The binder covers a patch of a CHRD domain-containing protein from Maribacter where β-strands, bearing both aromatic and polar side chains, meet several loops, one of them rich in glycine.

The target sequence, possibly one domain of the protein: MKISLRNIFIILLGVGLFSCEQDRLEPELEAAEGGGTLTSYMAYTISSVDVDSDVYGRVVFWNEPTLSQTFIQVSLYNTPDSEMLPVSILNGAIGDESSVSFSTYDVDGSTGELGESKFYVVTDDSFYDSLMTLDAHINIYDSTGTILAAGDIGSNADPVESN

The starting design, a 72-residue helical minibinder: QESSEEVISKFLYYLAKFIESRGNPELYEKYYEKAAKYVTKGIKEDTENAEIYQDMLSYLVKVKFQFEAEQQ

Co-folded model of the target and the binder:
Amino acid sequence: MKISLRNIFIILLGVGLFSCEQDRLEPELEAAEGGGTLTSYMAYTISSVDVDSDVYGRVVFWNEPTLSQTFIQVSLYNTPDSEMLPVSILNGAIGDESSVSFSTYDVDGSTGELGESKFYVVTDDSFYDSLMTLDAHINIYDSTGTILAAGDIGSNADPVESN
Amino acid sequence: QESSEEVISKFLYYLAKFIESRGNPELYEKYYEKAAKYVTKGIKEDTENAEIYQDMLSYLVKVKFQFEAEQQ
Repeated sequence: MKISLRNIFIILLGVGLFSCEQDRLEPELEAAEGGGTLTSYMAYTISSVDVDSDVYGRVVFWNEPTLSQTFIQVSLYNTPDSEMLPVSILNGAIGDESSVSFSTYDVDGSTGELGESKFYVVTDDSFYDSLMTLDAHINIYDSTGTILAAGDIGSNADPVESN
Repeated sequence: QESSEEVISKFLYYLAKFIESRGNPELYEKYYEKAAKYVTKGIKEDTENAEIYQDMLSYLVKVKFQFEAEQQ
């Protein structure tokens, strides 16, 4: 069977386009857009909990020293369209019996809050400094209360780099 | 004891001043801090209305960071 030059040319164009799109999406959707001029943060991964769910992303805790406040930004990929996704911070690690410490903003499933900054503000002036020792995790729920994704935070995970 | 109407009115005033102060870094940060302080006080002292104040504070933060993203 003969491989035509036209088919090779189409494959090369496809690879080039994918490379361009991949480079543009990752850097522009990360912490730099979310944090404005803030430079101190702790970020943690959020991973899917269901084999049929591909929901994943990141939570970023931004330190706002001027206000002595913490800004929580949740960014999610592969979210179910047309749903608002509740988000809660729970005591203990994933898998431990846990209680809800507090809830943040619901994530708009149509956007995953990607590309547009949305923050929940923690006004407790000690929250950021205590974060590295906080025994907690974050859960992402669908509209029925089923957990779609989760991530250990604080003392239960090493922070990740925003880029 | 400030009423919820007083907190909301002060926030809206300083939010407007904050938006108007784009291009003046001293006033920009000053009005940001003032707007944030009124709703932060509301969150802590008027728990019945804390959800409304959280929404206002979150909006202020969103606007600030949108402005800063536009300048880069």

All structures and outcomes here are computed, and none has been measured in an experiment.

At the start, binder helix 2 lies along target E64, T66, L67, Q69 and T123. Helix 3 covers target F71, F119, Y120, V121 and the G35–L38 loop. Each design mutates the working design, the best so far, and is compared with it; mutations are dropped unless noted otherwise.

## Design 1: D55V

D55, on helix 3, has no stable contact with the target. D55V is predicted to weaken binding. The valine meets target F9, but the binder repositions and its F65 leaves target G35 and G36. The new hydrophobic contact may not repay that loss.

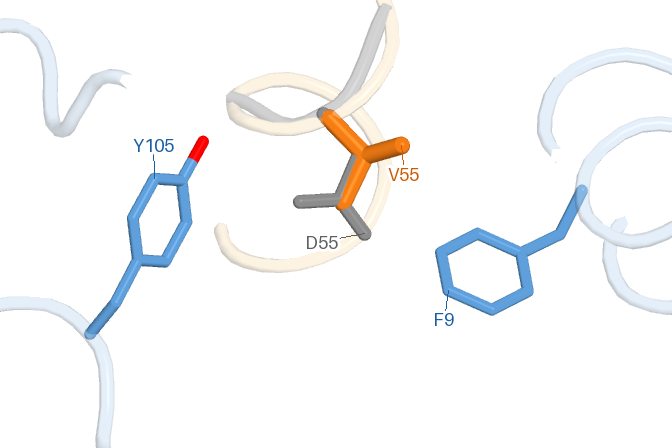
D55V near target F9 and Y105, with the old binder superposed on the new pose; old side chains are gray, new ones orange and target residues blue. Only one of the repeated predictions is pictured each time, with dashes for its possible hydrogen bonds; the discussion ignores those that don't recur across predictions.

## Design 2: Y32N+S58L

Y32, on helix 2, hydrogen-bonds to target E64 and rests against L67; S58, on helix 3, hydrogen-bonds to the target's F119 backbone. Together the mutations are predicted to be severely damaging. No reliable binding mode emerges, so lost packing at 32 cannot be distinguished from possible crowding at 58.

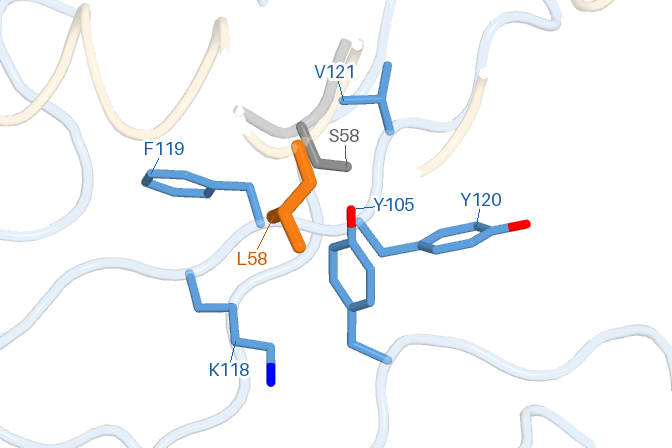
S58L superposed on the earlier pose, near target Y105 and K118–V121.

## Design 3: E33N+F65T

E33, on helix 2, touches target T66, while F65, on helix 3, lies among target G35, G36, L38, F71 and F119. The pair is predicted to weaken binding sharply. The binder cannot be placed with confidence. Threonine probably fills too little of the ring's space, although E33N may contribute.

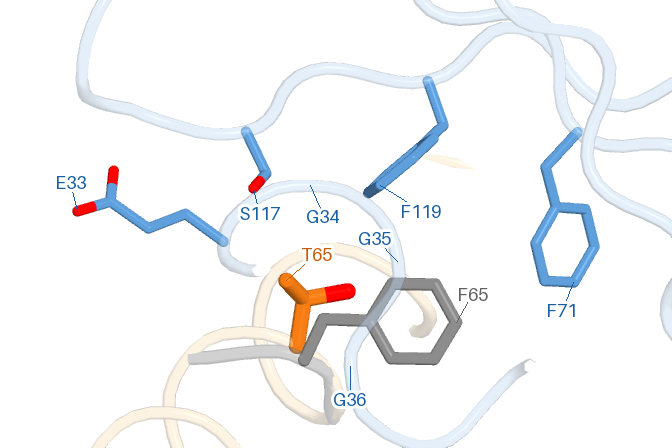
F65T superposed on the earlier pose, near target E33–G36, F71 and F119.

## Design 4: S58V

S58 offers its hydroxyl to the backbone of target F119. Valine here is predicted to strengthen binding. It nestles against target F71 and F119, and the binder resettles so that its K62 touches target F119 and hydrogen-bonds to the S117 backbone. Covering aromatic rings with a compact nonpolar group seems worth more than the serine's hydrogen bond. S58V enters the working design.

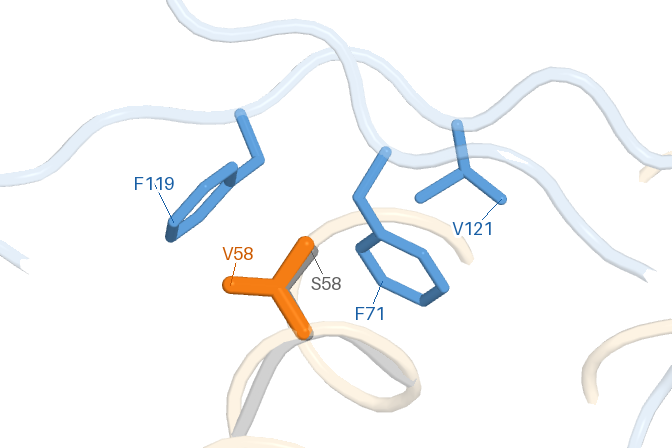
S58V with target F71, F119 and V121, the old binder superposed on the new pose.

## Design 5: M56E

M56, on helix 3, leans against target F9, near the N-terminus. M56E is predicted to be harmful. The glutamate only grazes target F9 and L12, and binder I52 loses target R6. A carboxylate is probably a poor partner for these hydrophobic neighbours.

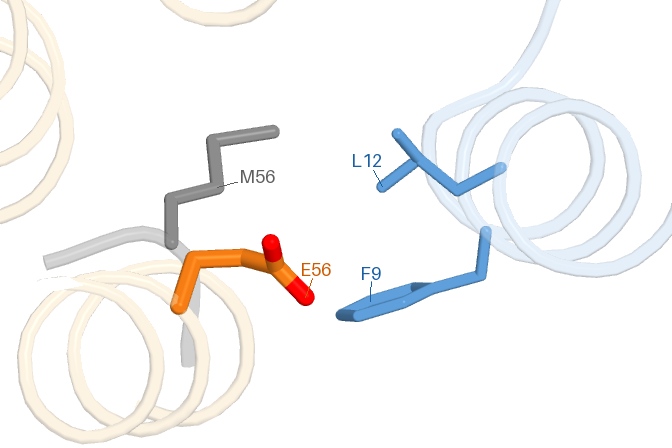
M56E beside target F9 and L12.

## Design 6: F11M+F65Y

F11, on helix 1, just brushes target F9, and F65 rests on target L25 in the working design's model. This combination is predicted to weaken binding. M11 skims target L5, while Y65 meets target L29 and T37 in an altered pose. The added hydroxyl may redirect the ring, but the effect of F11M cannot be separated out.

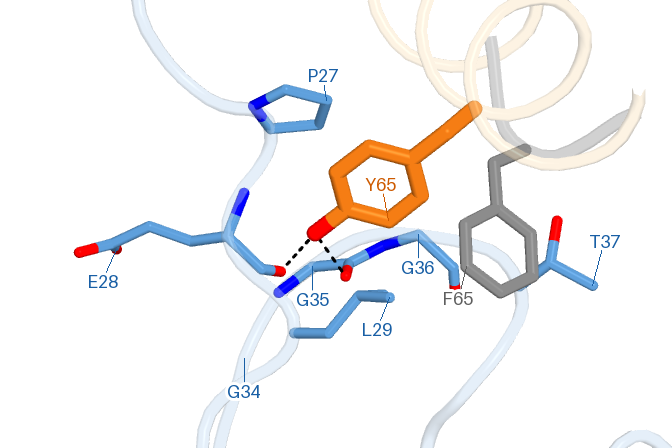
F65Y among target P27–L29 and G34–T37.

## Design 7: E5D+V58P

E5, on helix 1, makes no lasting target contact; V58 sits against target F71 and F119. The result is predicted to be damaging. D5 also stays clear, and P58 keeps both rings and adds target V121, so contacts do not explain the decline. Proline lacks a backbone NH and may disturb helix 3.

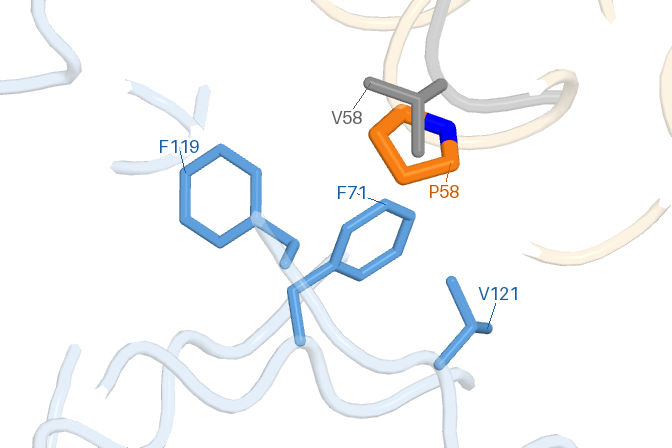
V58P against target F71, F119 and V121.

## Design 8: K64I+F65W

Binder K64, on helix 3, has only a glancing contact with target T66, and its neighbour F65 touches target L25. Binding is predicted to weaken greatly. With no trustworthy model of the complex, neither mutation can be singled out.

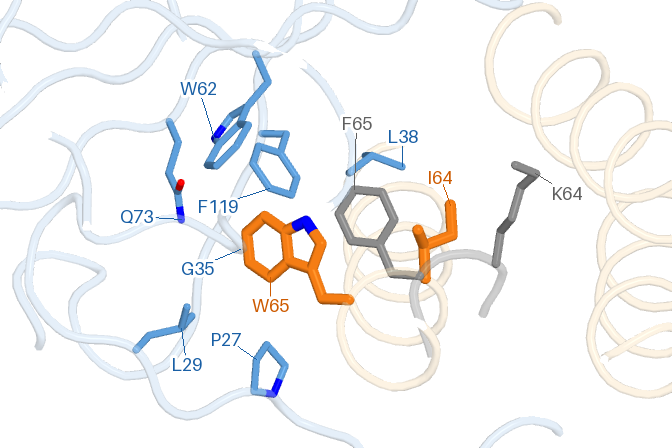
K64I+F65W, with target residues including G35, L38, W62 and F119.

## Design 9: Y32T+E33D

Y32 spans target E64, T66 and L67, hydrogen-bonding to E64, and binder E33 adjoins target T66. Changing both is predicted to be very harmful. The binder finds no well-defined position, perhaps because the shorter side chains leave helix 2 with little hold on this loop.

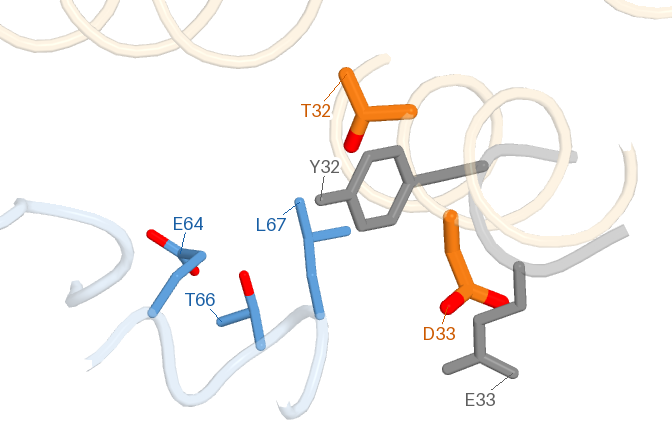
Y32T+E33D with target E64, T66 and L67.

## Design 10: L12E+F65W

Binder L12, on helix 1, has no persistent target contact, while F65 lies against target L25. This pair is predicted to be advantageous. W65 covers target G35, G36, L38 and F119, binder K44 regains target T123, and E12 stays out of the interface. Glycines leave backbone exposed, which plausibly suits a broad, flat indole. Yet F65W also appeared in design 8, so its context matters, and neither mutation earns sole credit. Both join the working design.

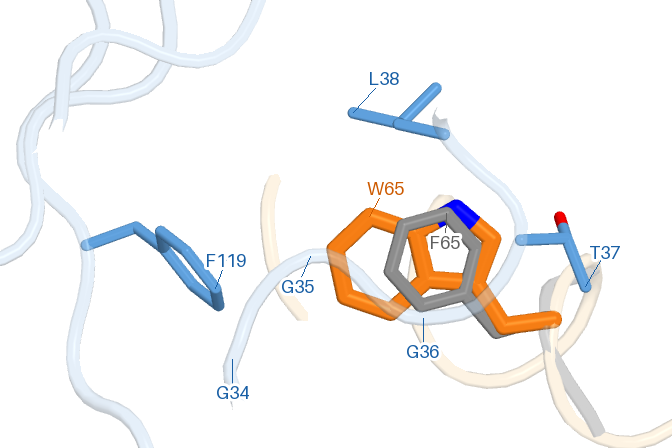
F65W against target G34–L38 and F119, the old binder superposed on the new pose.

## Design 11: V58A

V58 bridges target F71 and F119. Trimming it to alanine is predicted to weaken binding. A58 reaches only F119, and as the binder adjusts, its W65 comes off target G35 and G36. Valine's branched side chain probably fills this space better.

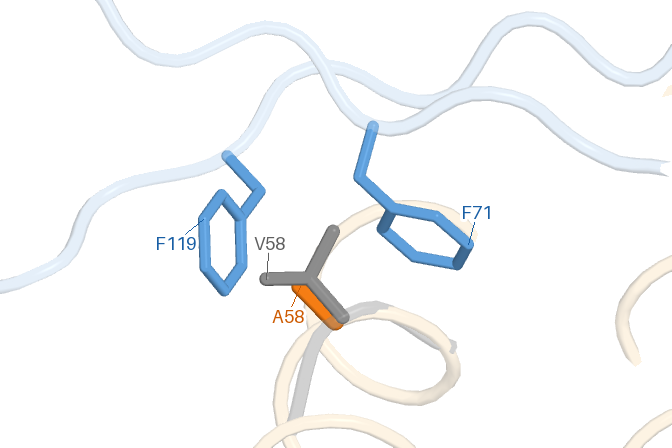
V58A beside target F71 and F119, the old binder superposed on the new pose.

## Design 12: E51R+K62N

On helix 3, E51 has no regular partner, whereas K62 hydrogen-bonds to the target's S117 backbone and lies along F119. The two mutations are predicted to be highly damaging. R51 forms a salt bridge with target E116, but N62 merely brushes target L29, and binder W65 loses target F119. The ion pair seems a poor exchange for the disrupted seating of helix 3.

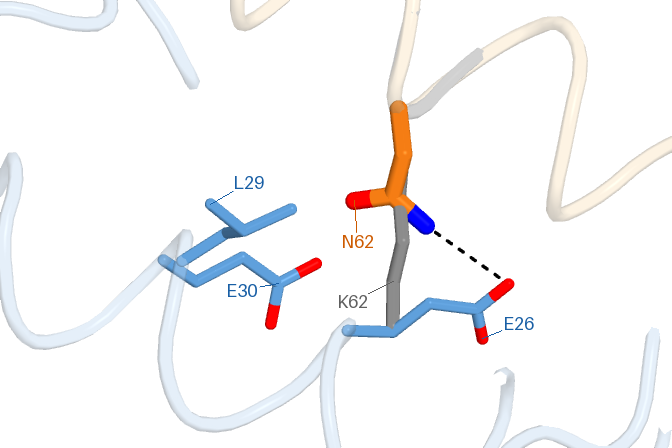
K62N near target E26, L29 and E30, the old binder superposed on the new pose.

## Design 13: E33D

Binder E33 rests against target T66. E33D, now alone, is predicted to be harmful. The binder moves, and the aspartate makes only marginal contact with target L67. Since the charge is unchanged, glutamate's extra reach or greater helix propensity likely matters.

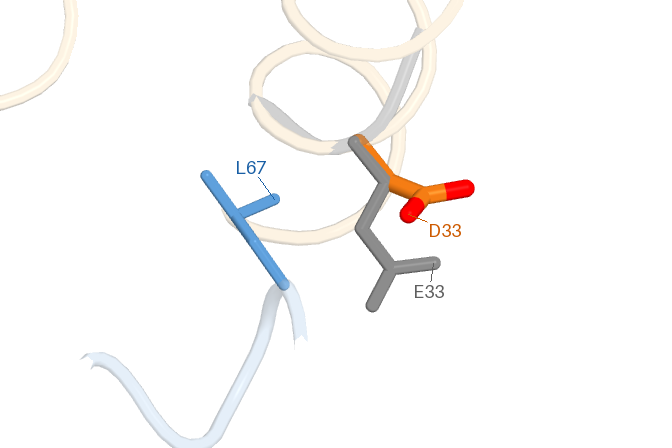
E33D near target L67, the old binder superposed on the new pose.

## Design 14: E51R+L57N

E51 has no steady partner, and L57, also on helix 3, contacts target V121. Binding is predicted to weaken. R51 skims target Y105; N57 keeps target V121 and adds a hydrogen bond to Q69. Burying an amide in place of leucine may cost more than that bond returns, though E51R could also be responsible.

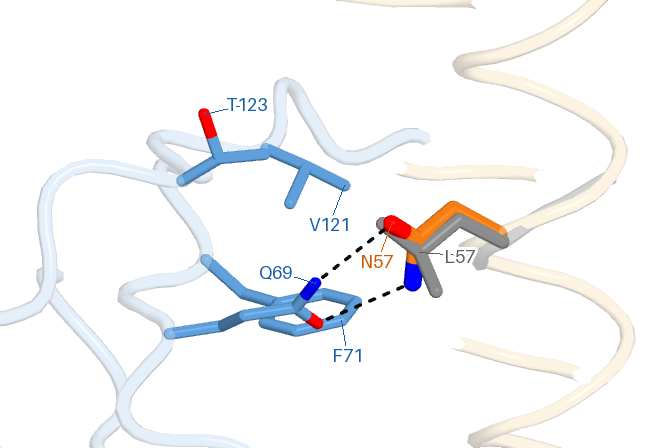
L57N among target Q69, F71, V121 and T123, the old binder superposed on the new pose.

## Design 15: K44E+K62N

K44, on helix 2, touches target T123, and K62 engages target S117 and F119. Replacing both lysines is predicted to be damaging. E44 hydrogen-bonds to target T123, but N62 hardly reaches the lysine's partners, and binder W65 leaves the target glycines. Together with design 12, this suggests asparagine is too short at 62, though it is never tested alone.

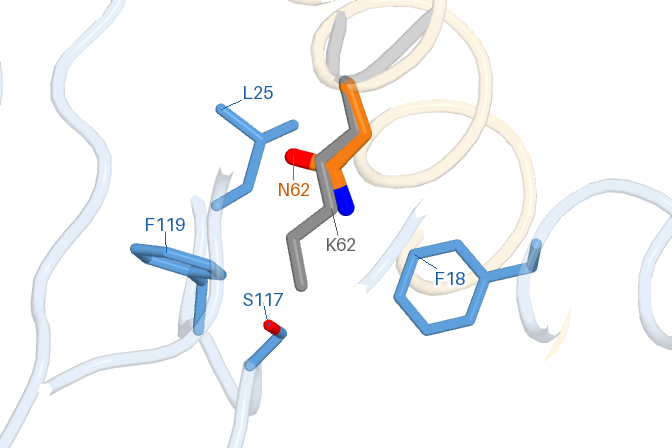
K62N near target L25, S117 and F119, the old binder superposed on the new pose.

## Design 16: Y32F

Y32 lies across target E64, T66 and L67, with a hydrogen bond to E64. Removing its hydroxyl is predicted to weaken binding. F32 keeps the packing without the bond, and in the adjusted pose binder W65 loses target G36 and binder K44 loses target T123. A bare ring may suit this partly polar site less well.

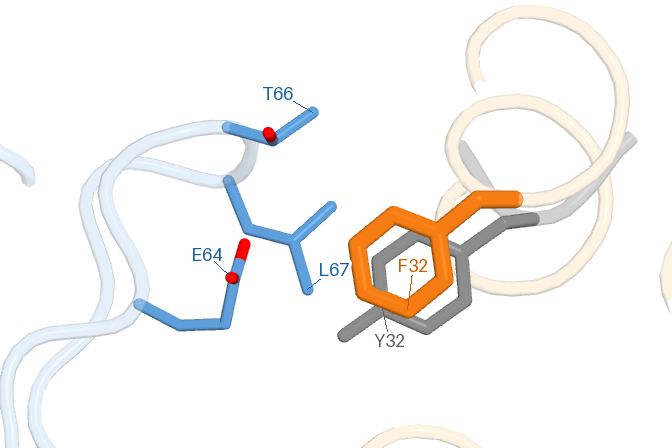
Y32F against target E64, T66 and L67.

## Design 17: E29H

E29, on helix 2, makes only light contact with target T66. Histidine here is predicted to be harmful. H29 finds no stable partner, and the binder shifts, taking its W65 off target G35 and G36. The local contacts do not explain why.

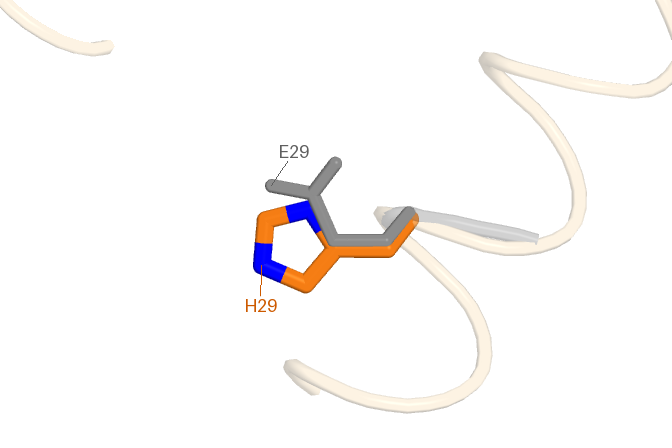
E29H, with no target residue close enough to draw and the old binder superposed on the new pose.

## Design 18: Y32M

Y32 again starts out against target E64, T66 and L67, hydrogen-bonded to E64. Methionine is predicted to be tolerated, with about the same outcome. M32 preserves the packing, and binder K64 forms a salt bridge with target E64, although binder I43 and K44 leave target T123. The tyrosine's hydrogen bond thus seems dispensable; a flexible side chain and the new ion pair may compensate. The working design keeps Y32.

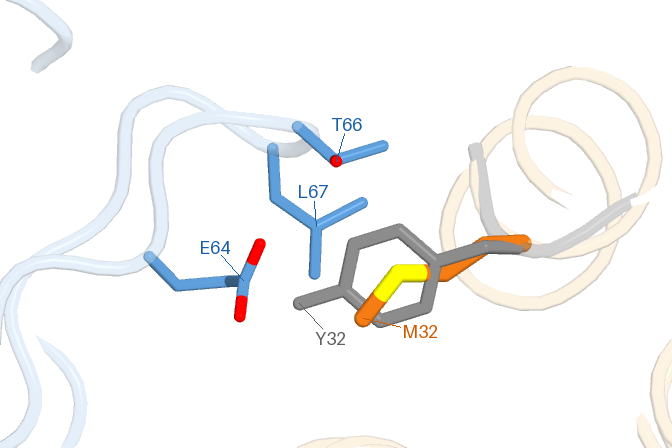
Y32M against target E64, T66 and L67, the old binder superposed on the new pose.

## Design 19: K44I+Q71Y

K44 lies against target T123, while Q71, near the end of helix 3, has no consistent target contact. These mutations are predicted to weaken binding. I44 only just reaches target T123, Y71 gains no partner, and binder W65 loses target G36. Isoleucine may lack lysine's reach, but the two effects remain entangled.

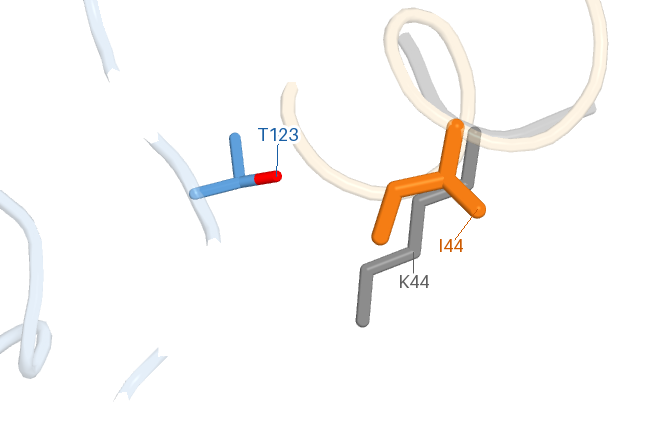
K44I beside target T123, the old binder superposed on the new pose.

## What the target asks of a binder

The best overall is design 10, carrying L12E+S58V+F65W. It is predicted to bind much more strongly than the starting design, with a confidently modelled interface.

Its sequence: QESSEEVISKFEYYLAKFIESRGNPELYEKYYEKAAKYVTKGIKEDTENAEIYQDMLVYLVKVKWQFEAEQQ

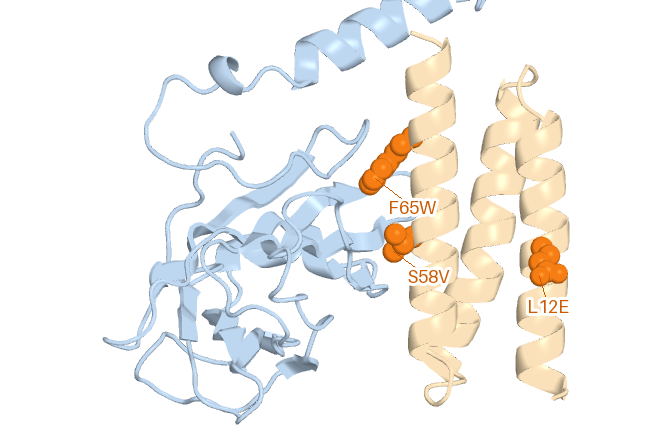
The final complex, with the target pale blue, the binder pale orange and side chains that differ from the start as orange spheres.

On helix 3, the predictions favor a compact, branched hydrophobe at 58 against target F71 and F119, flanked by nonpolar L57 and V61. They favor tryptophan at 65 over the target's glycine loop, at least alongside E12, and a long side chain such as lysine at 62 to reach target S117 and F119. Binder Q54 and E68, never varied, hydrogen-bond to the target's V121 backbone and to T37.

On helix 2, they favor tyrosine or methionine at 32 across target E64, T66 and L67, and glutamate over aspartate at 33. Binder T40 hydrogen-bonds to target Q69 and, with I43 and K44, covers target T123.

The predictions argue against alanine at 58, phenylalanine at 32, glutamate at 56, valine at 55 and histidine at 29. Less certainly, since these came in pairs, they disfavor proline at 58 and small polar residues at 32, 57, 62 and 65. An added salt bridge or hydrogen bond is no assurance of better predicted binding, particularly when the residue at 65 slips from the glycine loop or from target F119.